Engineer: This site on a DNA-binding MarR family transcriptional regulator mixes a basic loop with helices bearing acidic and hydrophobic side chains. How does a 63-residue minibinder cover the oily parts without stranding the charges?

The target is MNDPTEEGLWRPLRLLLARMDDDIARLYAGTDIKPTYVMELLRLHFRGPMTIRELAESVKRTHSALSQKVAAMKAAGLVEVAQGPDARSKLVSLTPAATAMVAKLAAEWRATEAASAELEAELPYPLSRVVADMEEALSRRSFHDRIAARLADDPAWQR

The starting binder is SEEERRVEREFIRLNDSLDAAADAAEAAGITSSEDGGGNLSFTKRLAYSLYDRLMERIRRRQQ

The two are predicted to dock like this:
Amino acid sequence: MNDPTEEGLWRPLRLLLARMDDDIARLYAGTDIKPTYVMELLRLHFRGPMTIRELAESVKRTHSALSQKVAAMKAAGLVEVAQGPDARSKLVSLTPAATAMVAKLAAEWRATEAASAELEAELPYPLSRVVADMEEALSRRSFHDRIAARLADDPAWQR
Amino acid sequence: SEEERRVEREFIRLNDSLDAAADAAEAAGITSSEDGGGNLSFTKRLAYSLYDRLMERIRRRQQ
């Protein structure tokens, strides 16, 4: 019996996404900016200073997780944190160093989106349609139910 | 709507988990996809794009 983790539909997709992750990360080699900070930094530039709660809501993170990221960005010299509108809130804003980099970050985001669109245009069908079709199929029969049906007939799982 | 709030909560959990995984990989010195993980930078942008499209479809159905 072959190792099942080395086969299957999802392994090539996972590896492709990981490769594309690395490709973006290489653009930031030698900088103090982690590529996962880029959305928060751009959001702070275009929408202005925000409390941690407001930024977390904007980028869809929990307050505690975003607070940890803000601490890391502050330690990297990318944001400043001050007392917010009330005593229990903290206002986050870009440092001058991060502000000076905004044009570069925005250019990377636009270039990445354009490269993604070019890649999708080379496909016989758009990725967005594939995702929509999968969502529809899963609404008819969930992934859980598809798996459970297979396991119901498997004596190794039933033991 | 309740559907919108549920989807948003699920996406928030996913987003937190992706950052935690990227942080753990960095702390372990893992820098390549061939080493079992990475920074997840493209993956997170893709997840946002899919989330935005899902929310737009939900809102459109509820108008």

Analyst: With two helices and their connecting loop. All structures and binding effects here are predicted, not measured. Each step alters the parent, the best binder so far.

Engineer: What are S41A, K44Q and L54K likely to do to binding?

Analyst: Likely enhance it, and all three carry forward. A41 loses a hydrogen bond to target D21 but stays against target I24 and P35. Q44 removes a positive charge beside target R61 and K69, while K54 turns a glancing contact with target E135 into a salt bridge. Better charge matching is plausible, though no substitution is isolated.

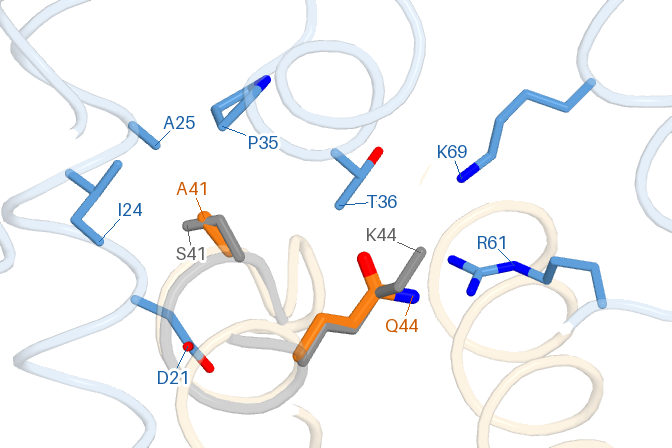
S41A and K44Q near target D21, I24, R61 and K69, with old side chains gray, new ones orange and target residues blue. Each close-up shows one of several predicted models, with close polar atoms joined by dashes; only those that persist from model to model count as bonds in the text.

Engineer: Any binding benefit from A41S with Y48L?

Analyst: No predicted benefit or harm, so the parent stays. S41 regains its hydrogen bond to target D21. L48 loses tyrosine's hydrogen bonds to target V59 and R61, but keeps target M39 and reaches W109. The effects may be small or may cancel.

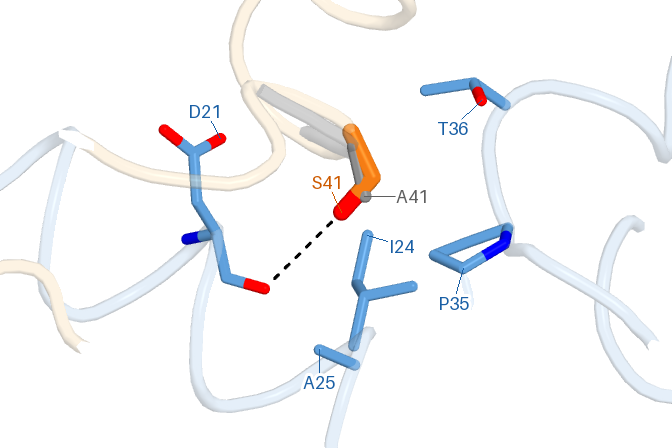
A41S beside target D21, I24 and P35.

Engineer: Is it correct that F11V with S32P outperforms the parent?

Analyst: No, it is predicted to underperform greatly. Either side chain at binder position 11 rests against target K60, and P32 trades a faint contact with target D22 for A25. That hardly explains the drop. Valine's poor helix propensity or proline's rigidity might.

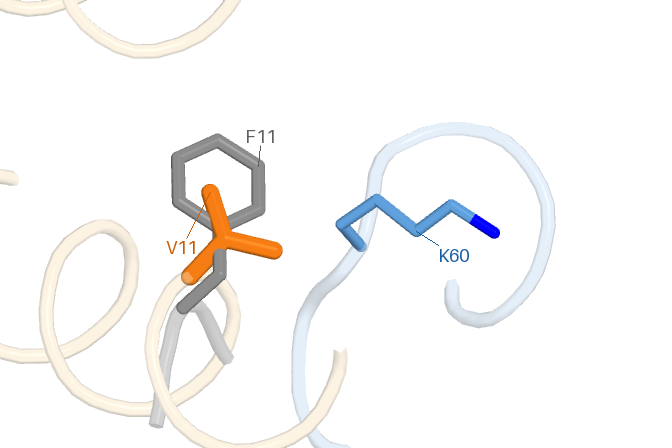
F11V beside target K60.

Engineer: Can D16G, S33D and R45Q together out-bind the parent?

Analyst: No, they are expected to fall short. G16 loses aspartate's hydrogen bonds to target T62. D33 loses serine's to target D22, perhaps because the acids repel. Q45 hydrogen-bonds to target W109 and E113, but gives up the salt bridge to target E108. Any of these losses could contribute.

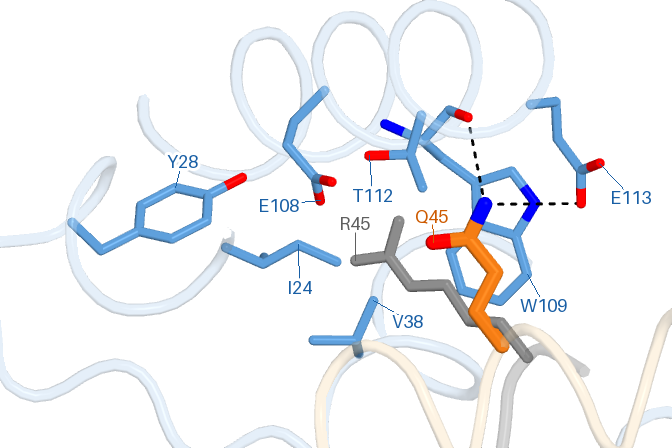
R45Q among target I24, E108, W109, T112 and E113.

Engineer: Rate I12R, L50Y and K54L: helps, hurts or neutral?

Analyst: Hurts badly, by prediction. In the parent, I12 lies along target K60, R61 and T62, L50 meets target V131, and K54 pairs with target E135. The variant cannot be placed reliably, so its contacts are unknown. Repulsion between arginine and the basic loop is only a possibility.

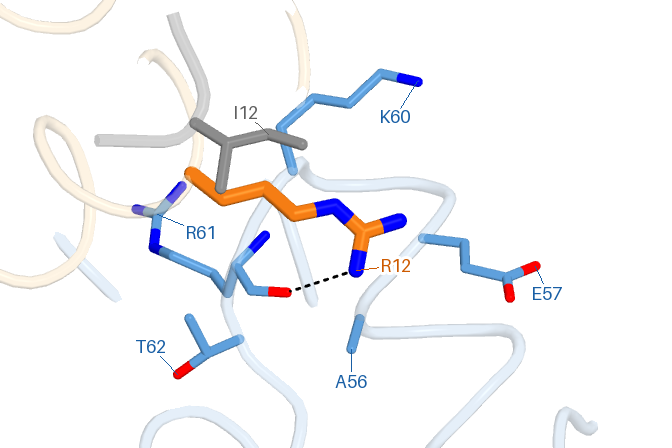
I12R with target K60, R61 and T62.

Engineer: Should L40Y with R53Q keep, gain or lose binding?

Analyst: Likely gain, and this becomes the parent. Y40 only grazes target D21, as leucine does. Q53 gives up a salt bridge to target E120 and a hydrogen bond to target S128. The contacts do not explain the improvement.

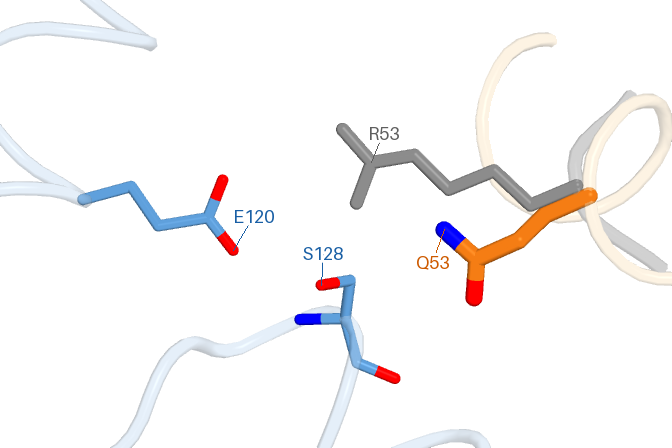
R53Q near target E120 and S128.

Engineer: What are D16F and N39T likely to do?

Analyst: Likely diminish binding. F16 loses the hydrogen bonds to target T62, and its ring finds no lasting contact. T39 leaves target D21 and a hydrogen bond with D22 to sit against P35. Both remove polar pairings, so either could be responsible.

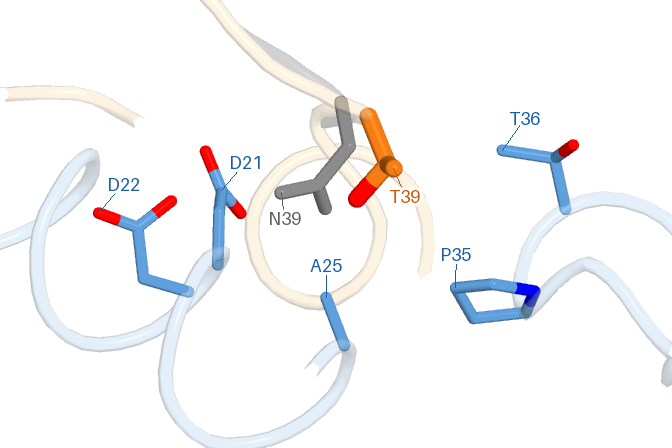
N39T near target D21, D22 and P35.

Engineer: Any benefit from A41Y with F42V?

Analyst: None, it is a predicted liability. Y41 reaches further, adding target V38, E108 and W109, but the smaller V42 loses target L17. Binder T43 also loses its hydrogen bonds to target D21. That acid caps the exposed backbone at the start of the binder's second helix, and disturbing it may outweigh the added packing.

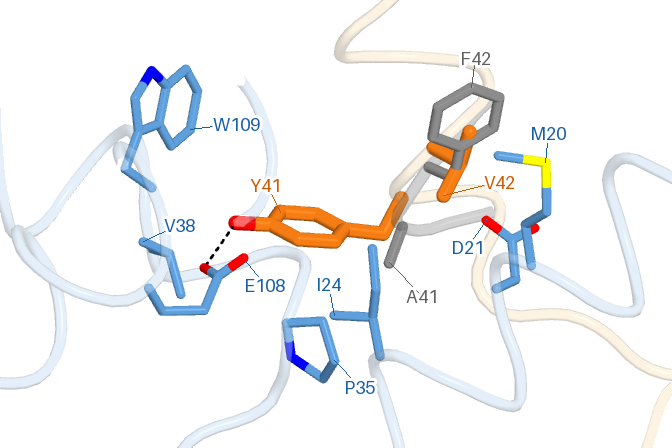
A41Y and F42V among target M20, D21, I24, E108 and W109.

Engineer: Is it fair to say Q53K with K54R outperforms the parent?

Analyst: No, predicted performance is on par, so the parent stays. K53 sits closer against target S128, while R54 still touches target E135 without the salt bridge. These positions seem to allow some variety among long polar side chains.

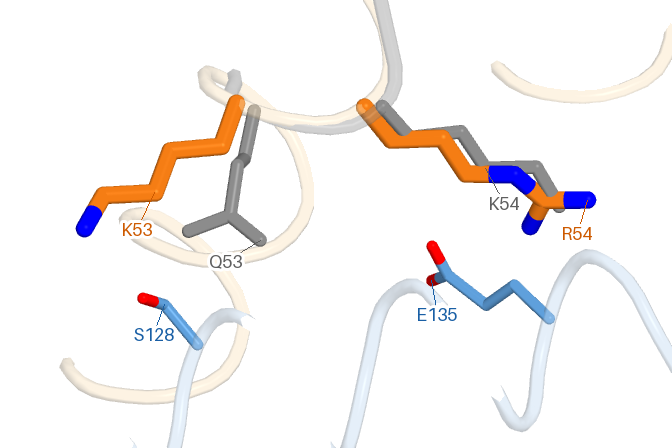
Q53K and K54R beside target S128 and E135.

Engineer: Can N15M with Q44A out-bind the parent?

Analyst: No, it falls far short in the predictions. M15 stays against target R61 but loses a hydrogen bond to the backbone of target K60. Binder Q44 hydrogen-bonds to target R61 in this parent, which alanine cannot do. Two polar links to one loop vanish together, and this step cannot separate them.

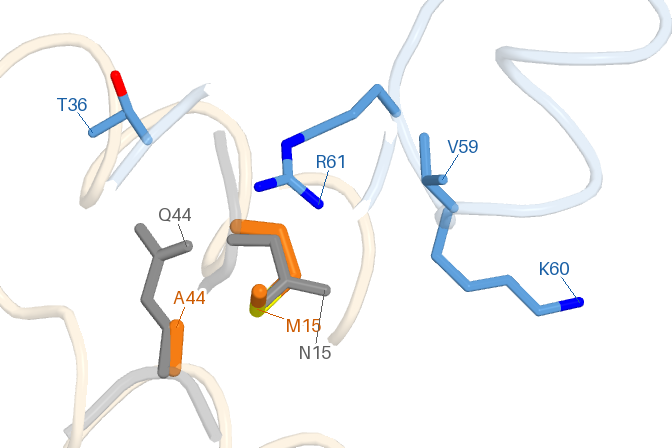
N15M and Q44A near target T36, K60 and R61.

Engineer: How do you rate F11L, N15M and E34A?

Analyst: They help predicted binding, and all three join the parent. L11 keeps phenylalanine's contact with target K60, and M15 again retains target R61 without the backbone bond. A34 brushes target D22, replacing an unpaired acid and perhaps easing repulsion. Since N15M appears in both steps, Q44A becomes the likelier cause of the previous loss, though the accompanying substitutions differ.

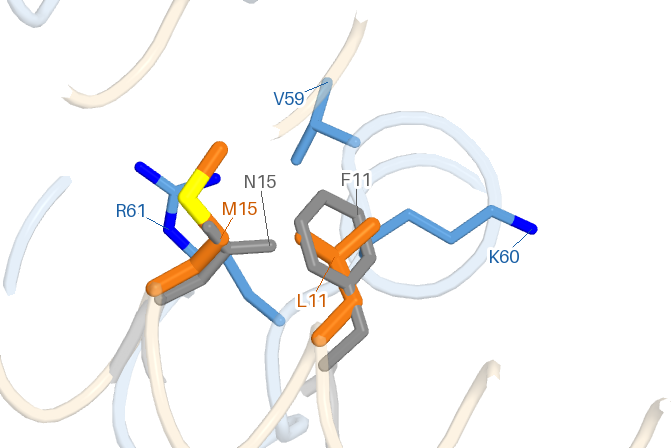
N15M and F11L beside target V59, K60 and R61.

Engineer: Are I12L, D16L and D19N expected to keep, gain or lose binding?

Analyst: Likely to lose a great deal. L12 retains only target K60, L16 exchanges hydrogen bonds with target T62 for contact with K60 and R61, and N19 swaps salt bridges to target R61 and K69 for backbone hydrogen bonds. Binder D23 takes over those bridges, while binder E8 and L11 leave target K60. This suggests the first helix slips by about a turn.

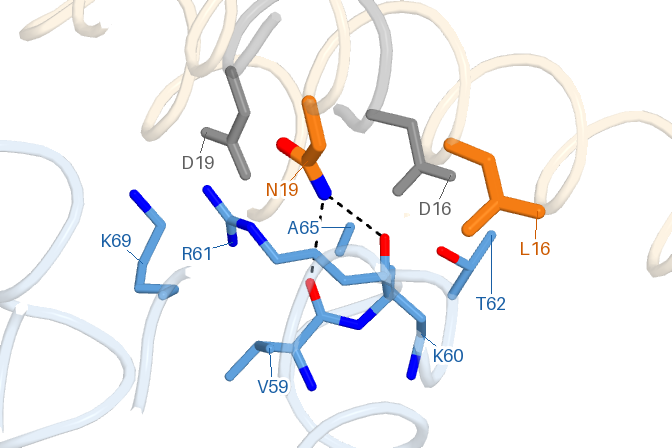
D16L and D19N near target K60, R61, T62 and K69.

Engineer: What is the likely effect of D16A, S33D and F42M?

Analyst: Much weaker predicted binding. A16 cannot hydrogen-bond to target T62, and D33 again loses its bonds to target D22. M42 keeps target M20 and D21 but loses L17 and I24, so a flexible chain may fill this patch less well than a ring. Three regions suffer at once.

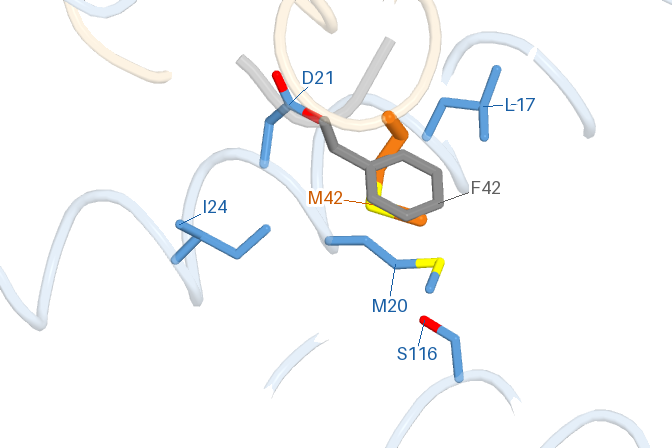
F42M among target L17, M20, D21 and I24.

Engineer: Any benefit from E8A with L11A?

Analyst: None, the pair is a modelled liability. A8 loses the salt bridge to target K60, and A11 scarcely reaches that lysine. Lysine offers a charged tip and a hydrocarbon stem, and the alanines appear to leave both poorly partnered.

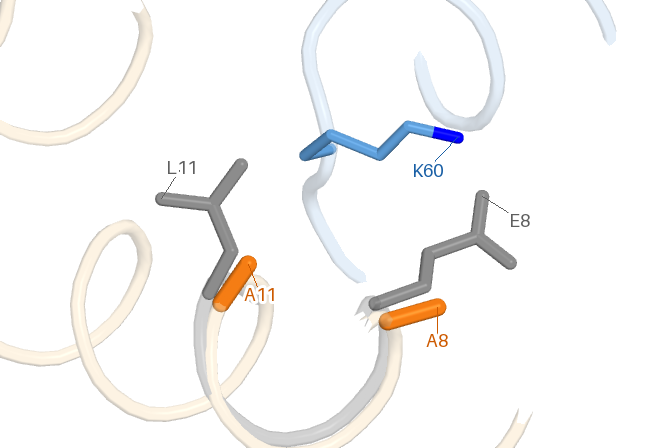
E8A and L11A beside target K60.

Engineer: Is it correct that F42Y with L46E outperforms the parent?

Analyst: No, it is computed to underperform by a wide margin. The binder shifts, and neither new residue holds a contact. Parent F42 nestles among target L17, M20 and I24, while L46 skims target L17 and L127. A hydroxyl and a carboxylate are probably costly to bury in such oily surroundings.

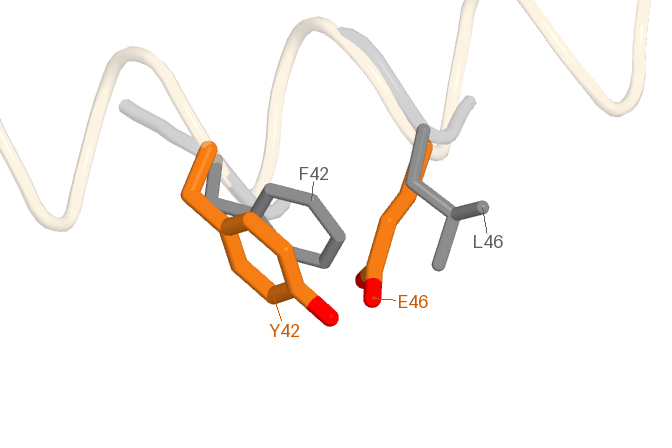
F42Y and L46E, with the parent overlaid on the new pose.

Engineer: Can F42L, Y48E and R57E out-bind the parent?

Analyst: No, they are predicted to fall far short. L42 loses target L17. E48 gains a salt bridge to target R43 but abandons target V59, K60 and R61. E57 loses its bridge to target E135 and may repel that acid. Their shares of the loss are unresolved.

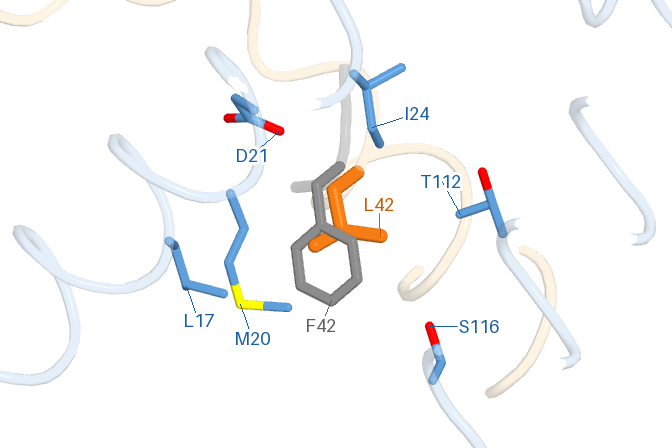
F42L among target L17, M20, D21 and I24.

Engineer: Should I12Y with E26M keep, gain or lose binding?

Analyst: Likely lose. Y12 touches the same target loop residues as isoleucine, though binder E8 no longer lies against target K60. M26 replaces a salt bridge to target K34 with simple packing. Either the added bulk or the missing charge might account for it.

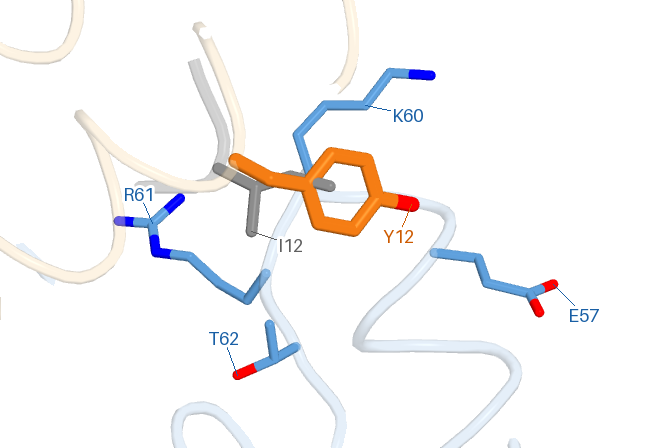
I12Y near target E57, K60, R61 and T62.

Engineer: Which design comes out best overall?

Analyst: The one carrying F11L, N15M, E34A, L40Y, S41A, K44Q, R53Q and L54K. Its predicted binding is far better than the starting binder's, and its interface is modelled with confidence.

Its sequence is SEEERRVERELIRLMDSLDAAADAAEAAGITSSADGGGNYAFTQRLAYSLYDQKMERIRRRQQ

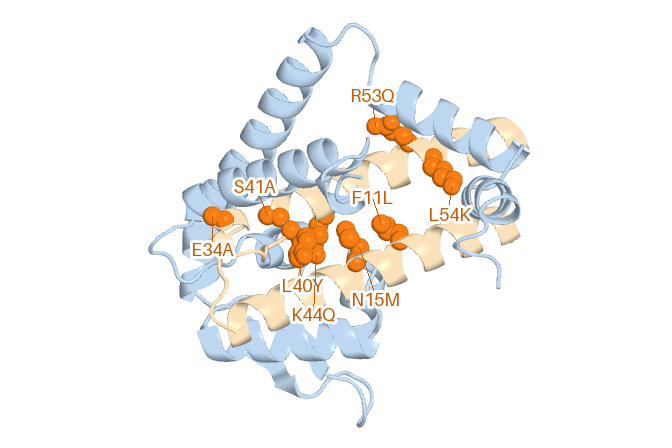
The final complex, with the target pale blue, the binder pale orange and side chains that differ from the start as orange spheres.

Engineer: So what does this target want from a binder?

Analyst: The substitutions come in groups, so preferences at single positions are inferences. On the binder's first helix, the predictions favor acids: E8 for target K60, D16 for target T62, D19 for target R61 and K69, and E26 for target K34. Between them, nonpolar L11, I12 and M15 cover the target's basic loop.

In the binder's loop, they favor neutral hydrogen bonders, S33 and N39, facing target D22. On its second helix, they favor a small residue at 41, phenylalanine at 42 for the hydrophobic patch, and T43 to hold target D21. Neutral, polar Q44 suits target R61, while basic R45 meets target E108, and K54 and R57 meet target E135.

They disfavor combinations that replace binder D16 or F42, strip the partners from target K60, set like charges together, or put charge against the oily patch. Additional contacts alone are no assurance of better predicted binding.